The starting design is a 64-residue helical minibinder that rests its third and fourth helices against the repressor protein of phage PhiH1, from Halobacteria.

Target sequence: MVPADPSILEFLHSARDPYGDPAILSPSTVSKNVPFGADHVGTRLREDLQDNGLVEQTERGYYRLTPMGDRLMSGEIRPDELSDG

Starting design: SDEEYNKVVKAGKEKYGDDFDKILEKIGVPEKQKKRVAFVLKIILSKGEDDLAILEAVLKEAAQ

This is the structural model for those sequences.
């Protein structure tokens, strides 16, 4: 676990599709929104974050939180609540 | 490694107290999943999760 990991996860959690599910994002898009470069973000997504089940690759170059990753970052979610992200 | 896992578990107990020990005892983390559980627990400690129900659910899933 490195400093980029919590930041990447926090941003992925904040990004939702119209159904309230985690958005599918590229490392380039994520790197625009966290203080880490696209190559570093891509390495973290592909390796430890995916290998430990917190993100999943939906197609080449695109990632989203898994249900476990979403649950980990949800902290204060109540039944019917809105995301702060 | 067991050394890294034990260090992170110790940090978890210091933050969450005896309830944390009960959670890990209930889950029964398999040896082969200790690396993933340690990684997930580091994230939990970094973000400062206060909800033990979420902590337990995520650690249980990580231990599978």
């Amino acid at each position: 676990m490195v400093p980029a990991d919590p930041s990447i996860l926090e941003f992925l959690h904040s990004a939702r599709d119209p159904y309230g599910d985690p958005a599918i994002l590229s490392p380039s898009t994520v790197s625009k929104n966290v203080p880490f470069g696209a190559d570093h973000v891509g390495t973290r997504l592909r390796e430890d974050l995916q290998d430990n089940g917190l993100v999943e690759q939906t197609e080449r170059g695109y990632y989203r939180l898994t249900p476990m990753g979403d649950r980990l970052m949800s902290g204060e979610i109540r039944p019917d609540e809105l995301s702060d992200g | 490694s067991d050394e890294e896992y034990n260090k992170v578990v110790k940090a978890g107990k210091e933050k969450y107290g005896d309830d944390f020990d009960k959670i890990l005892e209930k889950i029964g983390v398999p040896e082969k999943q200790k690396k993933r559980v340690a990684f997930v627990l580091k994230i939990i400690l970094s973000k400062g999760e206060d909800d033990l129900a979420i902590l337990e659910a995520v650690l249980k899933e990580a231990a599978q």

On binder helix 3, Phe39 and Ile43 cover a largely nonpolar target patch that includes Met1, Leu9, Leu49, Leu54 and Leu72. On helix 4, Val58 meets target Arg71 and Leu72, while Glu61 forms a salt bridge with that arginine. All structures and binding effects described here come from computation, not experiment.

## Trial 1

F39L/K42Q/K47R alters helix 3. Binder Phe39 contacts target Met1, Asp48, Leu49, Asn52 and Leu54, Lys42 touches target Met1, and Lys47 meets target Leu72 and Met73. The variant is predicted to bind much more weakly. Binder Arg47 gains a salt bridge with target Glu10 and Gln42 keeps its contact, but Leu39 no longer reaches target Asp48 or Leu49. Loss of the ring may outweigh the new charge pair.

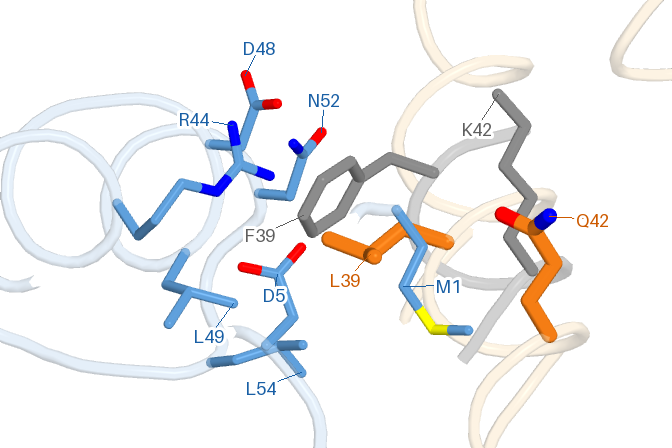
F39L and K42Q near target Met1, Asp48, Leu49 and Asn52, with old side chains gray, new ones orange and target residues blue. Each close-up shows one of several predicted models, with close polar atoms joined by dashes; a bond that most other predictions lack is treated as absent in the text.

## Trial 2

Q33N/I43F replaces binder Gln33, which has no lasting contact, and Ile43, which touches target Met1, Leu9 and Leu72. The pair is expected to reduce affinity sharply. No reliable bound arrangement emerges, possibly because a rigid ring is too bulky at position 43.

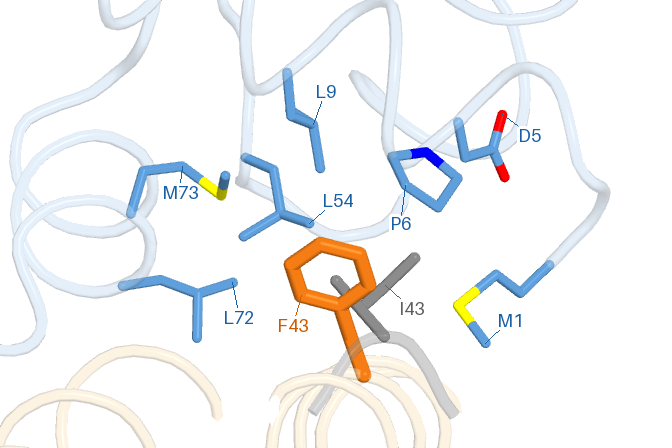
I43F near target Met1, Leu9 and Leu72.

## Trial 3

I43L/K47L changes the same isoleucine along with binder Lys47, which lies against target Leu72 and Met73. This is predicted to boost binding, and both substitutions are carried forward. The leucines retain the old contacts and both reach target Pro6, with Leu43 also meeting target Leu54. Fuller coverage of the nonpolar patch probably explains the gain, though neither substitution is tested alone.

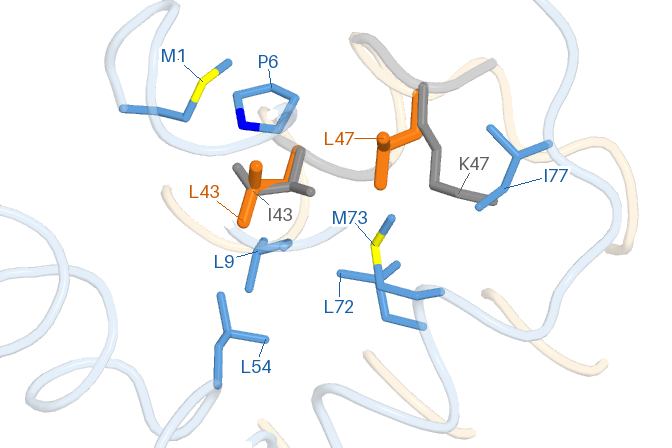
I43L and K47L among target Pro6, Leu9, Leu54, Leu72 and Met73.

## Trial 4

L43K/L47N/G48I replaces both new leucines on that patch, plus binder Gly48, which grazes target Glu76 and Arg78. Relative to the best design so far, the set is predicted to be very harmful. The binder's placement becomes uncertain, plausibly because charged and polar groups are costly to bury against nonpolar residues.

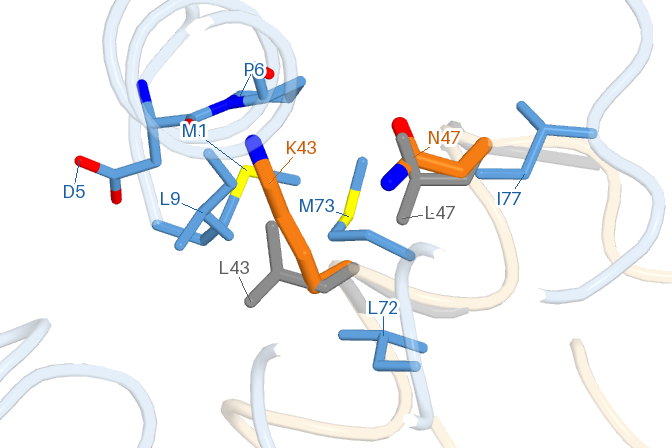
L43K and L47N, overlaid on the earlier pose, near target Pro6, Leu9 and Leu72.

## Trial 5

L43P/A57V changes binder Leu43, central to the nonpolar patch, and Ala57, which brushes target Arg71. Binding is predicted to diminish greatly, and the complex cannot be modelled with confidence. Proline lacks a backbone amide hydrogen and may distort helix 3.

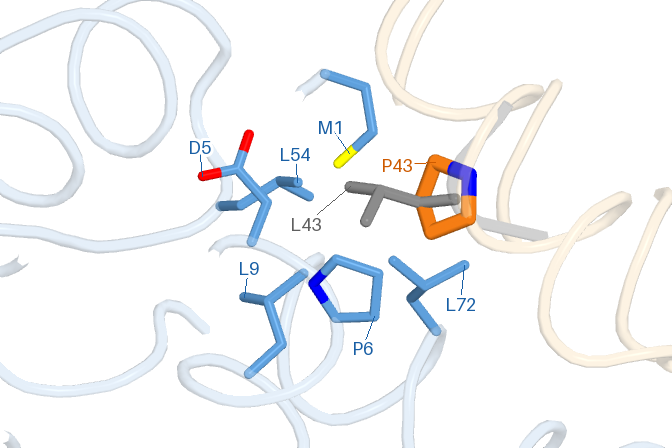
L43P near target Pro6, Leu9 and Leu72.

## Trial 6

K35L/F39N/E49R replaces the binder's Phe39 ring and two marginal contacts: Lys35 by target Asn52, and Glu49 by target Leu72, Gly75 and Glu76. The variant is predicted to bind far more weakly. The binder shifts, with Leu35 disengaged and Arg49 hydrogen bonding to the backbone of target Met73. Binder Asn39 contacts only target Asn52, and their hydrogen bond probably cannot replace the ring's broad packing.

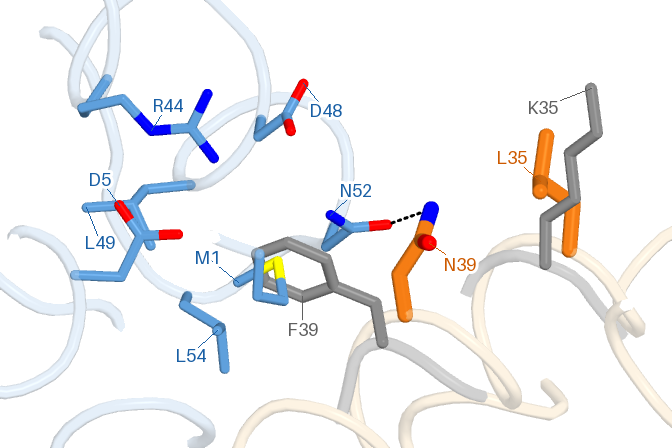
F39N and K35L near target Asp48, Leu49 and Asn52.

## Trial 7

K35L/L47T changes binder Lys35, at the edge of target Asn52, and Leu47, which covers target Pro6, Leu72 and Met73. A large reduction in affinity is expected. No dependable pose is available to explain it, but threonine, being shorter, more polar and less suited to helices, may cover this surface poorly.

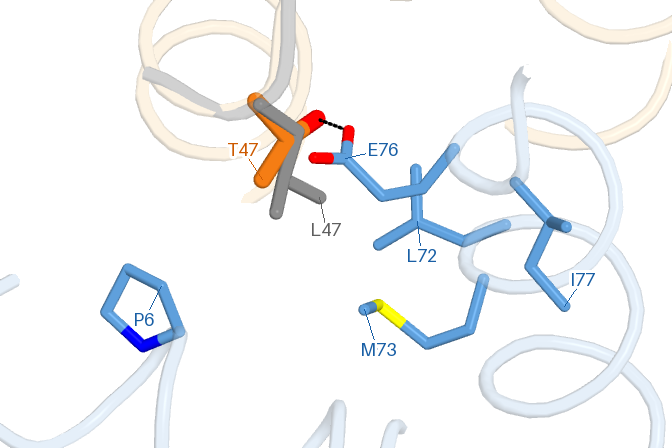
L47T near target Pro6, Leu72 and Met73.

## Trial 8

R36Q/F39H replaces binder Arg36 and Phe39, which both lean on target Asn52. The pair is predicted to be strongly harmful, leaving the binding geometry unresolved. Histidine keeps a ring at position 39 but may be too polar for the neighboring target leucines.

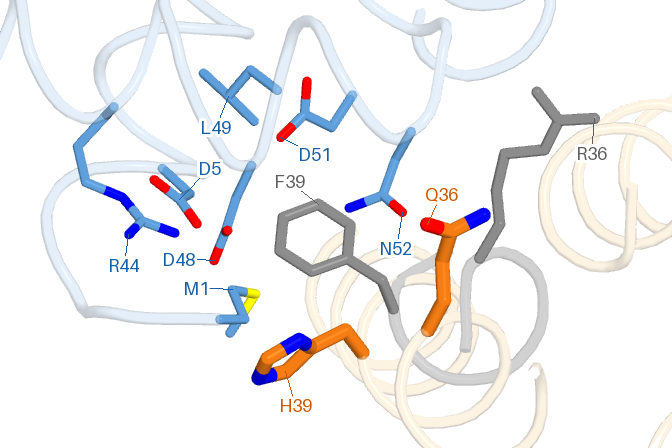
F39H and R36Q near target Asp48, Leu49 and Asn52.

## Trial 9

V58P/E61M alters helix 4, where Val58 touches target Arg71 and Leu72, and Glu61 meets target Met68 and pairs with Arg71. This is predicted to diminish binding severely. Binder Met61 packs without the salt bridge, and Pro58 keeps only target Leu72. The binder also moves, costing Leu43 and Leu47 some contacts, which suggests that proline disturbs the helix.

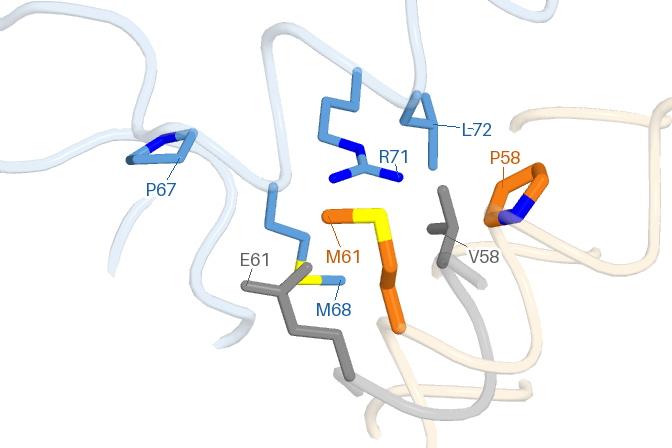
E61M and V58P near target Met68, Arg71 and Leu72.

## Trial 10

A57E/E61M again replaces binder Glu61, the charge partner of target Arg71, now together with Ala57, which only skims that arginine. The variant is predicted to bind more tightly and becomes the best design so far. Binder Glu57 takes over the salt bridge, Met61 lies against target Met68 and Arg71, and Val58 gains contact with target Met68. Relocating the charge appears to free position 61 for nonpolar packing, and points to proline as the likelier problem in trial 9.

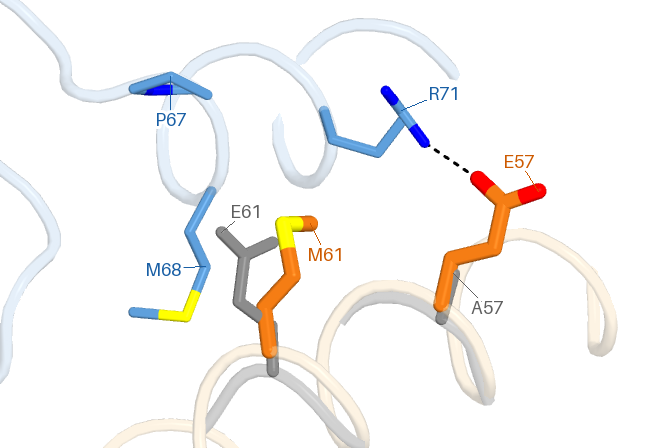
E61M and A57E beside target Pro67, Met68 and Arg71.

## Trial 11

K35S/S46W changes two fringe residues of the binder, Lys35 near target Asn52 and Ser46 near target Met1 and Pro6. The pair is predicted to be harmless but brings no gain and is not kept. Binder Ser35 remains marginal, while Trp46 settles against target Met1 and Pro6. The contacts do not explain why this extra packing adds nothing.

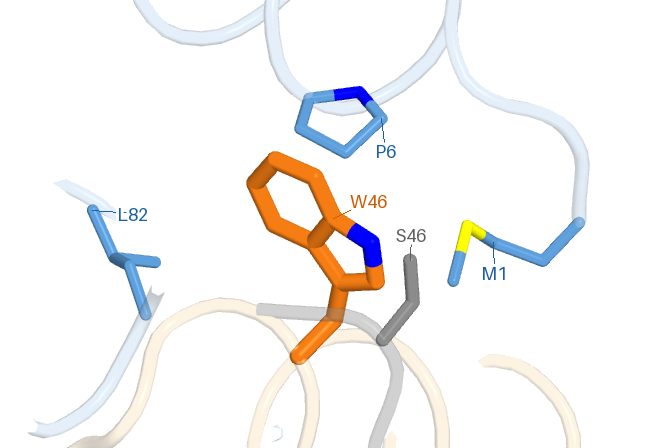
S46W near target Met1, Pro6 and Leu82.

## Trial 12

R36L/E49R replaces binder Arg36, against target Asn52, and Glu49, loosely beside target Leu72, Gly75 and Glu76. It is expected to reduce affinity greatly. Binder Leu36 keeps its contact, and Arg49 hydrogen bonds to the target backbone at Leu72, Met73 and Glu76. However, binder Leu43 loses target Leu54, so the new bonds may come at the expense of central packing.

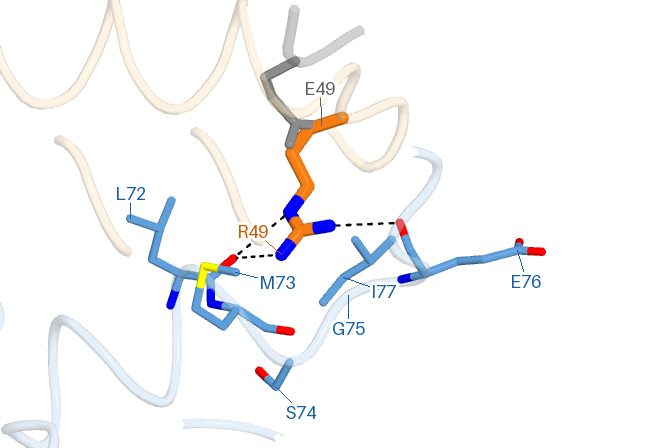
E49R alongside target Leu72, Met73, Gly75 and Glu76.

## Trial 13

R36V/F39M changes the binder's arginine and phenylalanine that flank target Asn52. Much weaker binding is predicted, with no well-defined complex. Methionine is nonpolar but may not fill the space as a flat ring does, and valine could also weaken the helix.

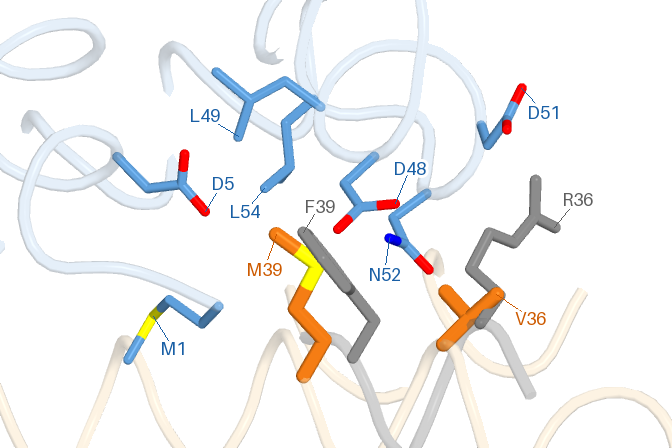
F39M and R36V near target Met1, Leu49 and Asn52.

## Trial 14

F39H/I54H replaces binder Phe39, on the nonpolar patch, and Ile54, which touches target Arg71. The combination is predicted to be very harmful, and the binder finds no convincing position. The parallel with trial 8 casts suspicion on His39, although neither trial isolates it.

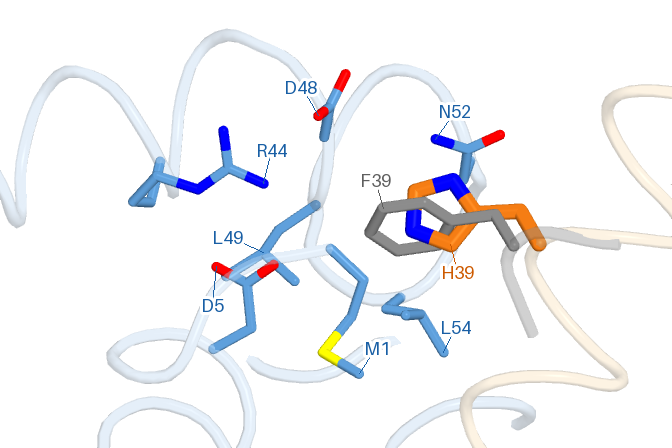
F39H, overlaid on the earlier pose, near target Leu49, Asn52 and Leu54.

## Trial 15

R36F/F39W/S46E changes binder Arg36 and Phe39, around target Asn52, and Ser46, which lightly touches target Met1 and Pro6. This is predicted to diminish binding greatly. The pose is too uncertain to interpret, but the bulky new rings may crowd the site.

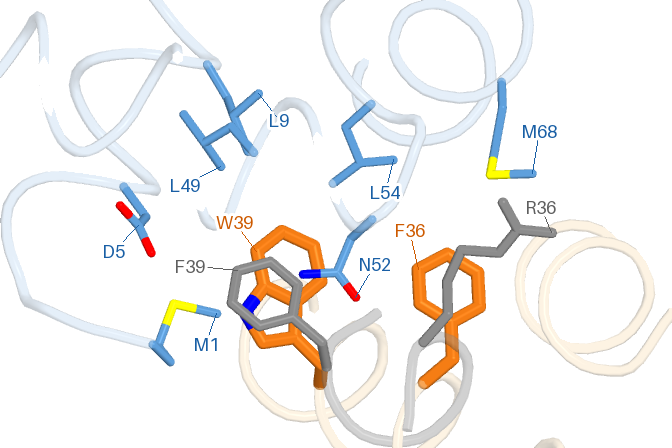
F39W and R36F near target Leu49, Asn52 and Leu54.

## Trial 16

D19E/Q33K replaces binder Asp19 on helix 2 and Gln33 on helix 3, neither of which consistently touches the target. Affinity is expected to stay about the same, and the pair is not retained. The new side chains also stay clear of the interface, which probably explains the result.

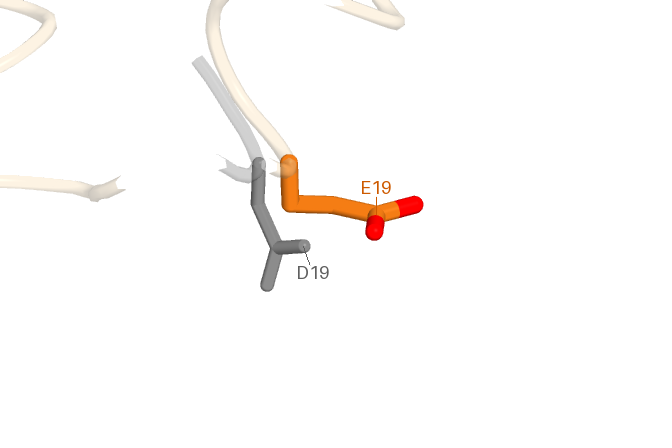
D19E, with no target residue near enough to be drawn.

## Trial 17

L43W/A62R changes binder Leu43, nestled among target Met1, Pro6, Leu9, Leu54 and Leu72, and Ala62, which grazes target Met68. The variant is predicted to bind far more weakly and cannot be placed reliably. As with phenylalanine in trial 2, an aromatic side chain may not fit at position 43.

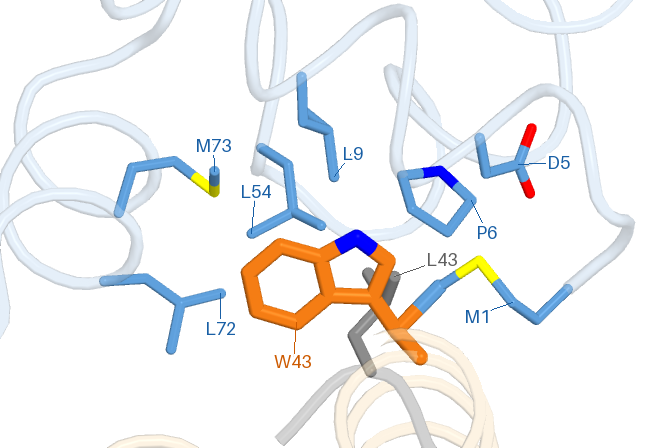
L43W among target Met1, Pro6, Leu9 and Leu72.

## Trial 18

D19E/E49I/I54K replaces the binder's remote Asp19, its Glu49, in slight contact with target Leu72, Gly75 and Glu76, and its Ile54, against target Arg71. The set is expected to enhance affinity and is carried forward. Binder Ile49 rests on target Glu76. Binder Lys54 lies along target Arg71 and Leu72, hydrogen bonds to the backbone of Leu72 and Ser74, and forms a salt bridge with Glu76. Elsewhere, binder Met61 gains target Pro67, while Val58 loses target Met68.

Removing a negative charge near target Glu76 and adding a positive one plausibly outweighs the lysine's proximity to the like-charged Arg71. D19E probably matters little, given trial 16.

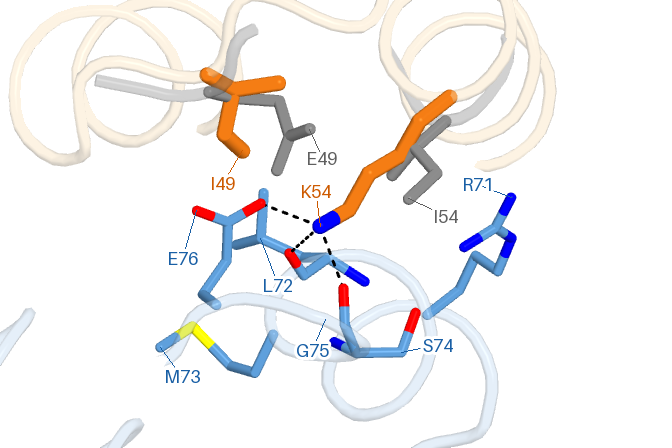
I54K and E49I beside target Arg71, Leu72, Ser74 and Glu76.

## Trial 19

K35F/I49L changes binder Lys35, which brushes target Asn52, and Ile49, which sits against target Glu76. This is predicted to diminish binding and is not kept. Binder Phe35 now packs against target Asn52, but binder Leu49 only skims target Leu72 and Glu76. Isoleucine's shape may suit this loop better, though the phenylalanine could also be responsible.

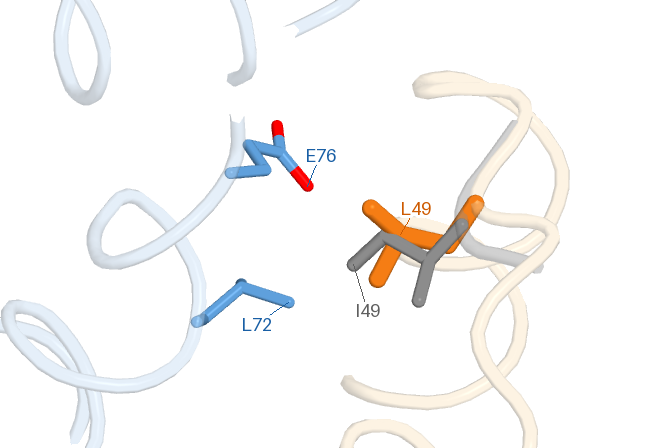
I49L near target Leu72 and Glu76.

## The best design

The best design comes from trial 18 and carries D19E/I43L/K47L/E49I/I54K/A57E/E61M. It is predicted to bind much more tightly than the starting design, and its interface is modelled with confidence.

Final sequence: SDEEYNKVVKAGKEKYGDEFDKILEKIGVPEKQKKRVAFVLKLILSLGIDDLAKLEEVLKMAAQ

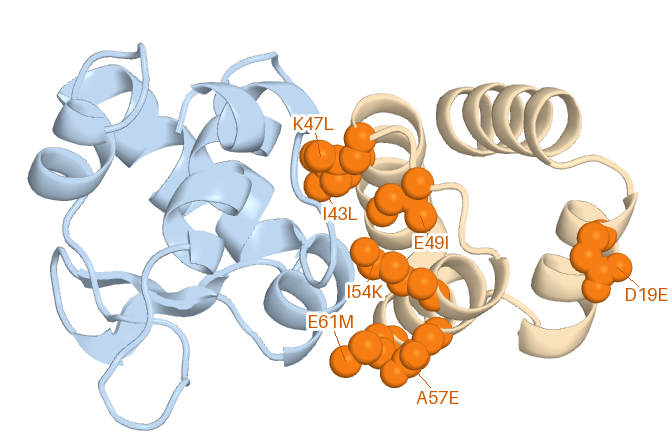
The whole final complex, with the target pale blue, the binder pale orange and side chains that differ from the start as orange spheres.

## What the target wants

The predictions favor a closely fitted nonpolar face on binder helix 3: phenylalanine at 39 against target Met1, Leu49, Asn52 and Leu54, and leucines at 43 and 47 over the patch running from target Pro6 and Leu9 to Leu72 and Met73. Binder Arg36 is worth retaining, although it is never replaced alone.

On helix 4 and the preceding loop, they favor packing combined with complementary charges. Binder Val58 and Met61 cover target Pro67, Met68, Arg71 and Leu72, glutamate at 57 pairs with target Arg71, and lysine at 54 pairs with target Glu76 beside an uncharged isoleucine at 49.

Because the substitutions come in groups, individual preferences remain inferences. Still, the predictions argue against replacing binder Phe39, placing aromatic or charged residues at 43, using short polar residues at 47 or arginine at 49, and putting proline in either contact helix. Extra contacts at the rim do not appear to compensate for poorer packing at the center.